# Swaps in a nanobody against a plasmid stabilization protein

The target was a plasmid stabilization protein from Pseudomonadota.

Target sequence: MKIVFEPLARAEFIEAARWYAAEAGRIYAADFRNEVHRTLTMASEHPAMGTPANNNTRQLVVHRYPYSIVYRTASETLHVIAVAHHSRRPGYWVGRR

Starting nanobody, numbered sequentially: EVQLVESGGGLVQPGGSLTLSCAASGFTIDGRINAWYRQAPGKKRELVAGILTSGDLEYMDSVKGRFTISRDNAKNSVYLQMNSLRAEDTAVYYCATLNPEGLKEGEVWGQGTLVTVSS

A model of the two together, with the target as the first chain:
Amino acid sequence: MKIVFEPLARAEFIEAARWYAAEAGRIYAADFRNEVHRTLTMASEHPAMGTPANNNTRQLVVHRYPYSIVYRTASETLHVIAVAHHSRRPGYWVGRR
Amino acid sequence: EVQLVESGGGLVQPGGSLTLSCAASGFTIDGRINAWYRQAPGKKRELVAGILTSGDLEYMDSVKGRFTISRDNAKNSVYLQMNSLRAEDTAVYYCATLNPEGLKEGEVWGQGTLVTVSS
């Protein structure tokens, strides 16, 4: 299944990786990127595995990190709607397509 | 007691080799980020090499091809093989175990081992 980051989700992913690099060190940023990639692979292979969420989305927790991947599937494409830090209000992405 | 103890540092000539060892006690290193850092006098501490939780390896550019990080889970130990040593590799080398959930609070650090590369 093809994976596409929506613009705001891409920005959130980049921002999160930059935050780990600046706050904790580049090895944490590298580890975070790897765990996001593994989460996306799991969602792509098993799209119904994610917990249902607002606005016809599903979410999976990124292992060891306080982030969830919020996604939706359409036409054999997995759309990443948000890379959501757990401190954000649940469903803040519902205004996104 | 949670502890990391480095060993294997010393004086070596340029072009020489050393193997650094890091023994963990009080916890297991498996499933964690394991890293070697170094700090030269008057410089900031910098990442040298790491093993990510995935098992993937990270190296700083200046040591790629010369240094190899490895882990032996049965011995609860992390190693740094350093080859083709240069004067700029002179530093105190630190072993660290890092935990993304705790960040700085979840880190375990050794006391360091000195490596001197000099003619």

All structures and binding outcomes were computed rather than measured.

## N99D

N99D was predicted to bind about as well as the starting design, which remained the running best. Either side chain at this CDR3 position only grazed target Y28.

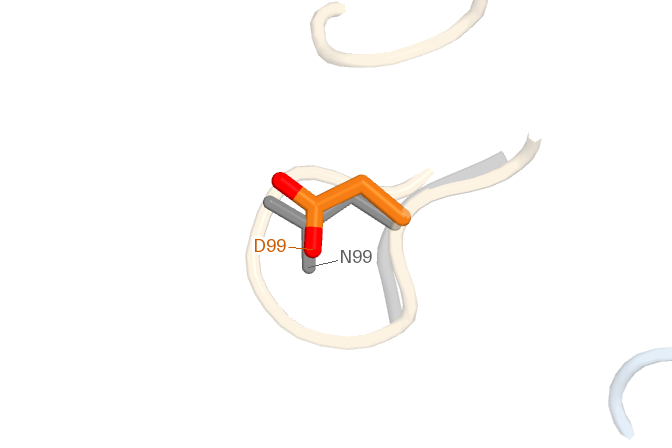
N99D, with the old side chain gray and the new one orange; target residues, blue in other close-ups, were too distant to draw. These views use one predicted model apiece and draw its polar contacts as dashes; the text goes by what most predictions agree on, which may be fewer bonds.

## N99S

N99S also left predicted binding essentially unchanged and was set aside. Serine kept the marginal contact with target Y28, while neighboring binder P100 gained packing against target R64.

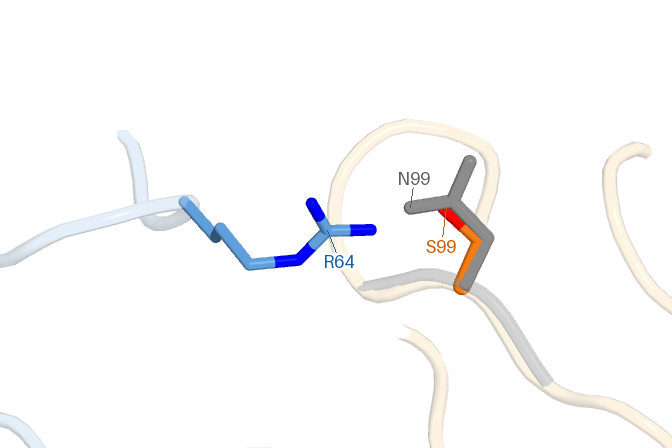
N99S with target R64.

## R32Y

The R32Y variant was predicted to bind better and became the running best. In CDR1, arginine had made no stable target contact, whereas tyrosine brushed target R64. Removing a positive charge near that arginine may have mattered as much as the light contact.

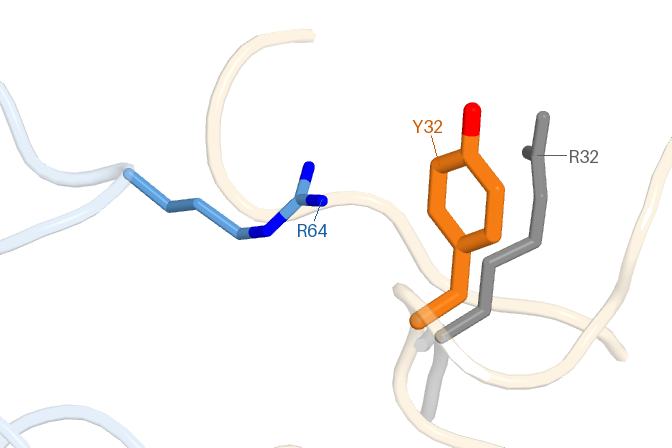
R32Y with target R64.

## E58L

E58L made no appreciable difference to predicted binding and was not kept. The CDR2 glutamate had formed a salt bridge with target R26 and rested against A30; leucine instead met target I27. Binder S54 also gained contact with target R38. The new packing apparently offset the lost charge pair.

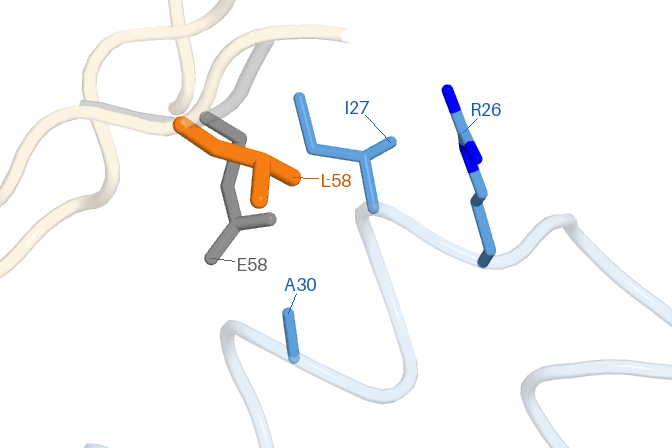
E58L with target R26, I27 and A30.

## D56N + E58L

With D56N + E58L, the nanobody was predicted to bind better, and both swaps were carried forward. Binder N56 preserved the hydrogen bond to target N34, and L58 again traded the salt bridge for contact with target I27. Nearby, binder T53 exchanged its hydrogen bond to target E35 for packing. Since E58L alone had been neutral, the gain appeared to need D56N, perhaps because it removed a negative charge near target D31 and E35.

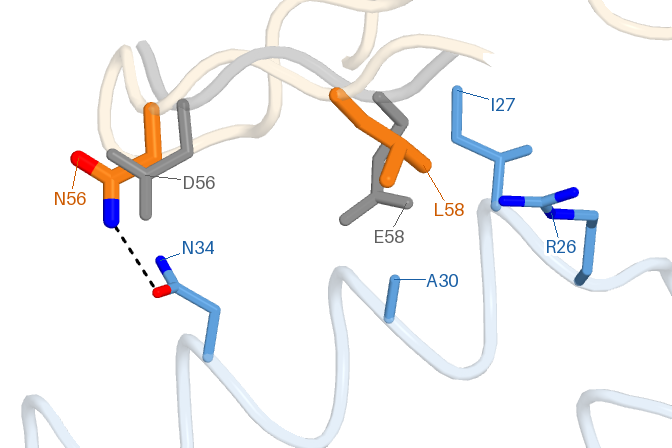
D56N + E58L with target R26, I27, A30 and N34.

## P100K + E101F

P100K + E101F was predicted to bind far worse and was discarded. In the running best, CDR3 P100 lay against target Y65, and binder E101 formed a salt bridge with target R64. The variant could not be placed reliably, so its contacts and each swap's share of the loss were unknown.

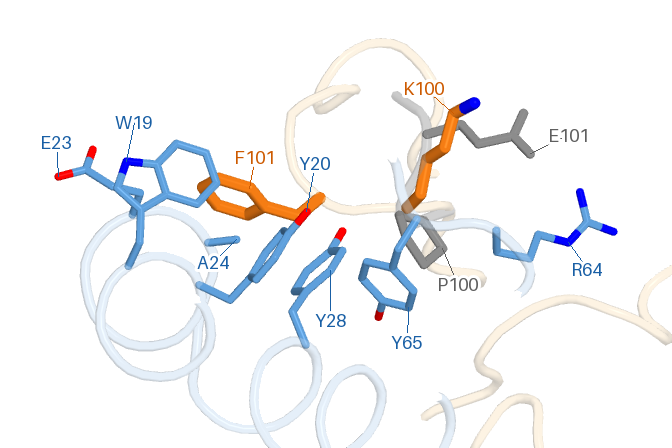
P100K + E101F laid onto the earlier pose, with target W19, Y20, Y28, R64 and Y65 among the residues drawn.

## E105K

E105K was predicted to bind better and joined the running best. Neither residue at this CDR3 position touched the target consistently, so contacts did not explain the gain. A longer-range electrostatic effect was possible.

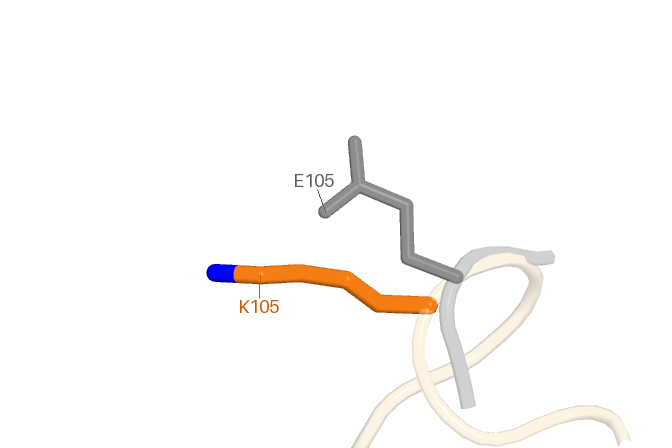
E105K, with no target residue near enough to draw.

## N99Q

The nanobody carrying N99Q was predicted to bind far worse, and the swap was dropped. Asparagine had skimmed target Y28 and R64; glutamine skimmed only Y28. That small difference hardly explained the loss. As aspartate and serine had been tolerated earlier, the loop may have lacked room for a longer side chain.

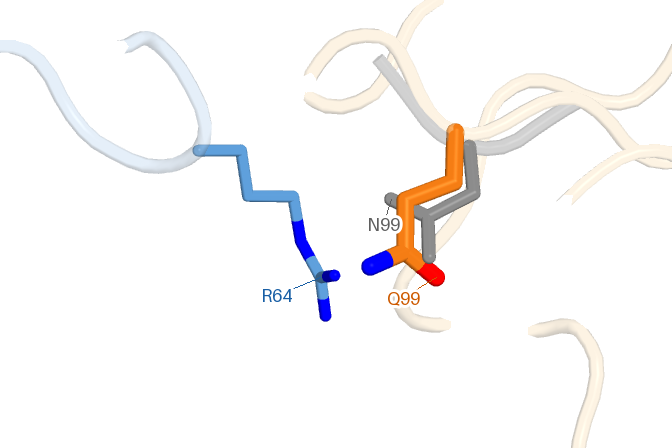
N99Q with target R64.

## P100R + E101F

P100R + E101F was predicted to bind far worse than the running best, which stood. Proline had nestled against target Y28 and Y65, while arginine scarcely reached Y28. Phenylalanine still lay against target R64 but could not form glutamate's salt bridge. Binder Y32 also lost contact with target R64, and binder L103 with target Y28. Either swap could have driven the loss.

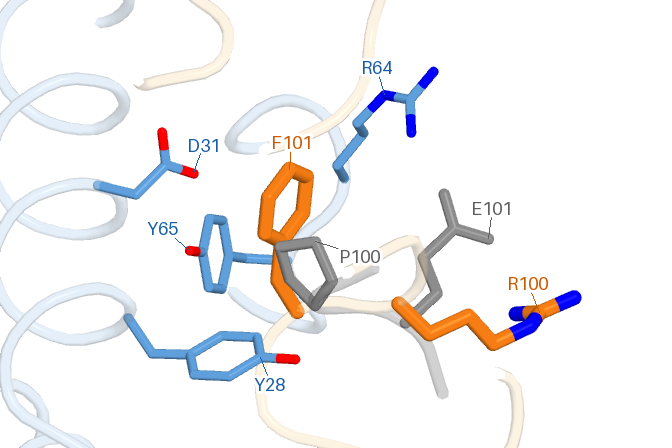
P100R + E101F with target Y28, D31, R64 and Y65.

## N56D + E101R

The N56D + E101R variant was predicted to bind worse and was not retained. Binder position 56 kept its hydrogen bond to target N34. Arginine at 101 still touched target R64, but like charges replaced the salt bridge. That repulsion and the return of aspartate at 56 were both plausible causes.

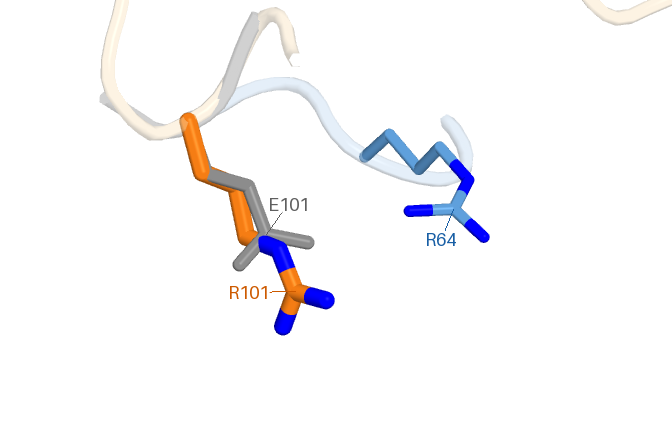
The E101R swap of this pair, with target R64.

## G106S

Predicted binding stayed about level with G106S, so glycine remained. Neither residue engaged the target steadily. Binder P100 lost its contact with target Y28 at no evident cost.

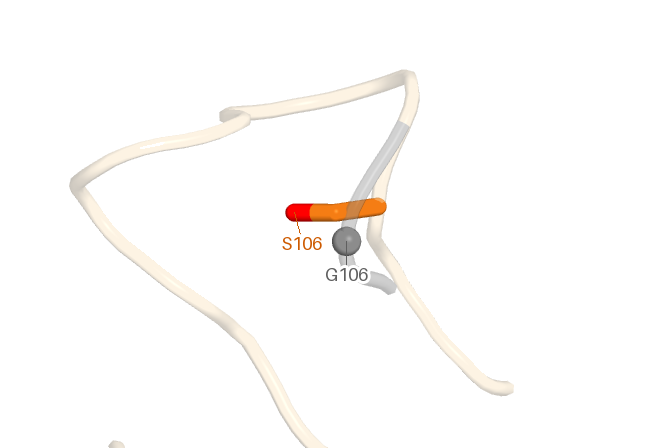
G106S, with no target residue close enough to show.

## G31Q + S54N

Together, G31Q + S54N gave a variant that was predicted to bind worse and was set aside. Binder position 31 kept its backbone hydrogen bond to target R64. Asparagine at 54 preserved serine's hydrogen bond to target N34 but leaned on that residue instead of R38. Contacts also shifted around binder T53, L98 and P100, leaving no clear single cause.

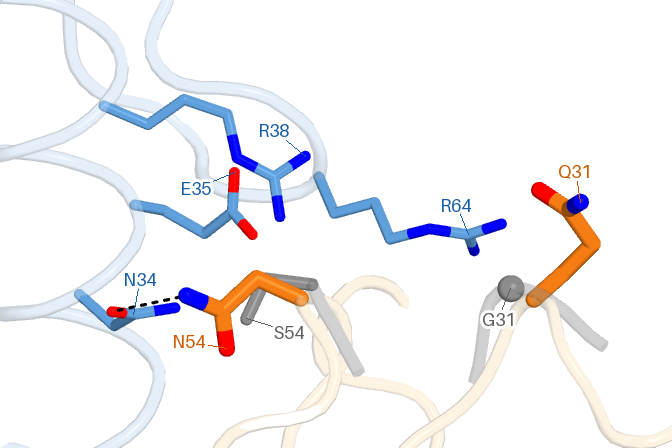
G31Q + S54N with target N34, E35, R38 and R64.

## L52I

L52I was predicted to bind worse, and leucine stayed. This CDR2 leucine had spanned I27, A30, D31 and N34 along a target helix. Isoleucine no longer reached I27, and binder S54 lost contact with target R38. Branching closer to the backbone probably suited this surface less well, despite similar hydrophobicity.

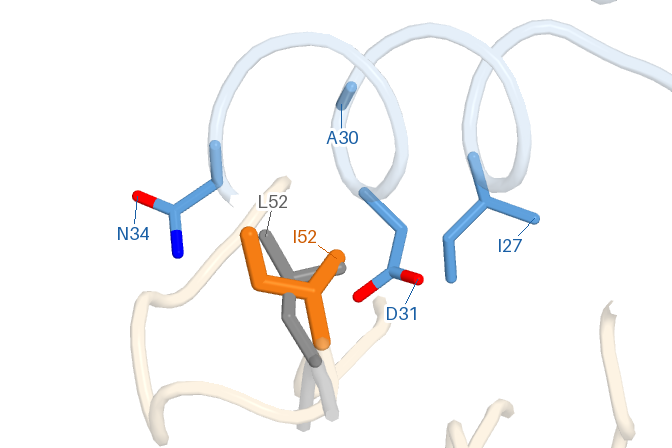
L52I with target I27, A30, D31 and N34.

## K104G

With K104G, the nanobody was predicted to bind worse, so the running best was unchanged. The CDR3 lysine had lightly touched target E23 and A24, whereas glycine made no lasting contact. The swap may have removed a weak attraction to E23 or made the loop too flexible.

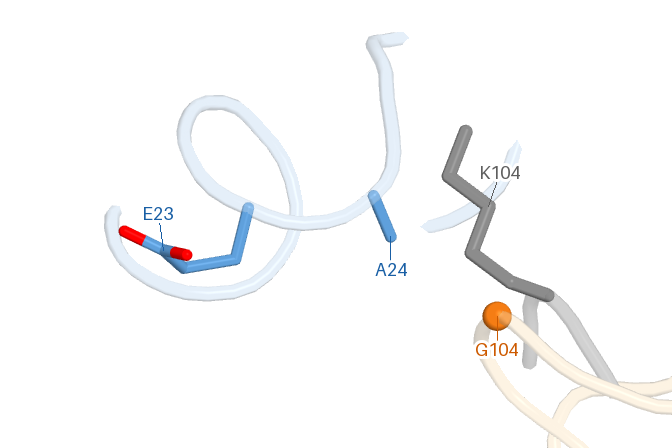
K104G with target E23 and A24.

## D30S + G106S

D30S + G106S was predicted to bind about the same and was not adopted. Neither binder position had a stable target contact before or after. Packing lapsed between binder L58 and target I27, and between binder P100 and target Y28, without a clear penalty.

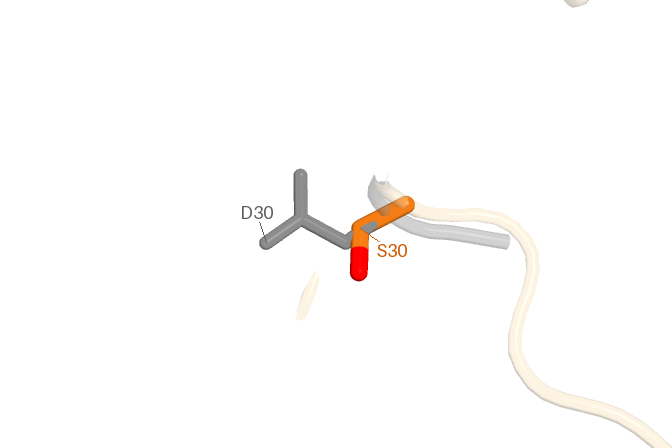
The D30S swap of this pair, with no target residue in drawing range.

## P100I

The P100I variant was predicted to bind worse and was dropped. Isoleucine gave up proline's contacts with target Y28 and Y65 and only grazed R64. New hydrogen bonds involving backbone atoms linked binder N99 to target Y28 and binder L103 to target R64. However, binder E101 lost its salt bridge, and L103 left target W19. Proline may therefore have held the loop in shape as well as supplying a contact.

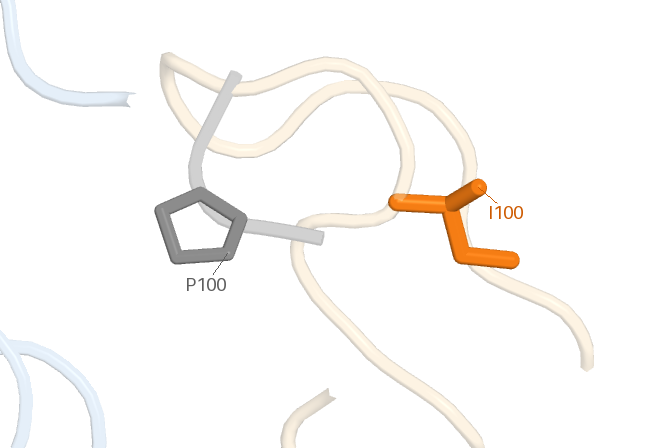
P100I, with the old binder laid onto the new pose and no target residue near enough to draw.

## G31Q + S54Y

G31Q + S54Y was predicted to bind worse, and neither swap was kept. Glutamine added a hydrogen bond to target R64. Tyrosine spread across target E35, R38 and H63 but forfeited serine's hydrogen bond to N34, while binder Y32, T53 and P100 each lost some packing. The added contacts apparently did not compensate. Both variants at position 54 included G31Q, so the effects of the two positions could not be separated.

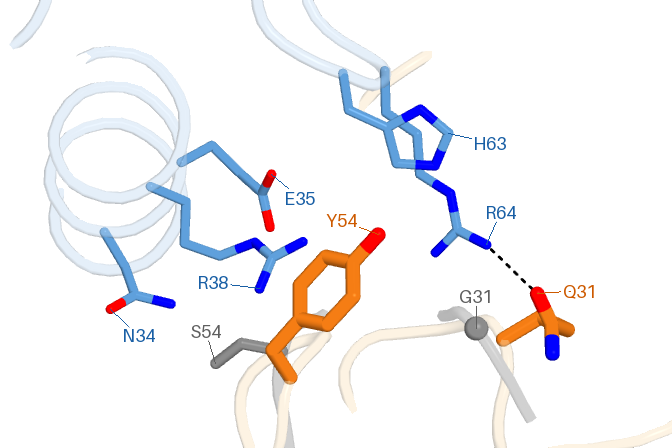
G31Q + S54Y with target N34, E35, R38, H63 and R64.

## L52N

L52N was predicted to bind far worse and was rejected. Asparagine hydrogen-bonded to target D31 but lost leucine's packing along the helix, and binder T53 lost its own hydrogen bonds to D31. Together with L52I, this suggested that the site needed both leucine's shape and its nonpolar character.

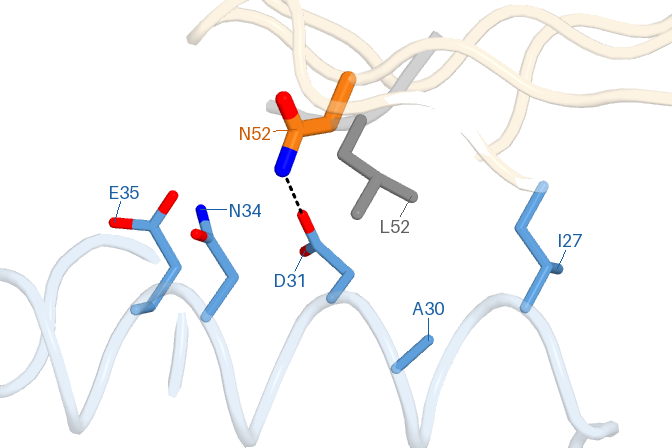
L52N with target I27, A30, D31, N34 and E35.

## R32Y + D56N + E58L + E105K

The best design overall carried R32Y + D56N + E58L + E105K. It was predicted to bind far better than the starting nanobody, with moderate confidence in the modelled interface.

Final sequence: EVQLVESGGGLVQPGGSLTLSCAASGFTIDGYINAWYRQAPGKKRELVAGILTSGNLLYMDSVKGRFTISRDNAKNSVYLQMNSLRAEDTAVYYCATLNPEGLKKGEVWGQGTLVTVSS

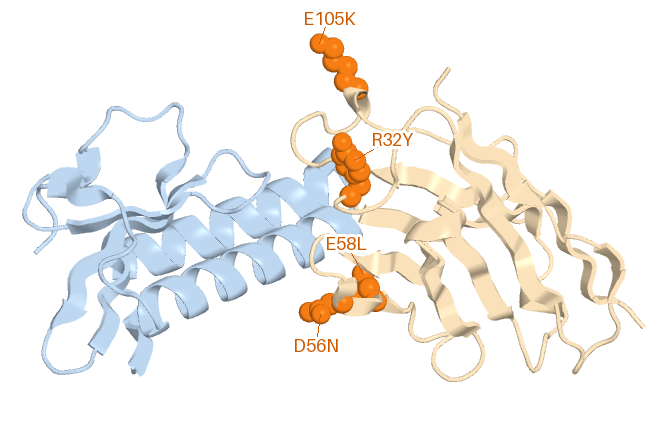
The final complex, with the target pale blue, the binder pale orange and the side chains changed from the start as orange spheres.

The predictions favored a binder that laid nonpolar I33, L47, L52 and L58 around target I27, with leucine specifically preferred at 52. Beside them, small polar side chains supplied hydrogen bonds, from binder T53 to target D31 and from binder S54 and N56 to target N34. In CDR3, binder L98, P100 and L103 covered the target's aromatic W19, Y20, Y28 and Y65, and binder E107 hydrogen-bonded to Y28. Target R64 was met by the binder's acidic E101, aromatic Y32 and G31 backbone. Lysines were favored at binder positions 104 and 105 despite little or no direct contact.

In the binder, the predictions argued against replacing L52 or P100, lengthening N99 to glutamine, and reducing K104 to glycine. On the evidence of paired swaps only, they also disfavored removing the acid at 101 and enlarging positions 31 and 54 together.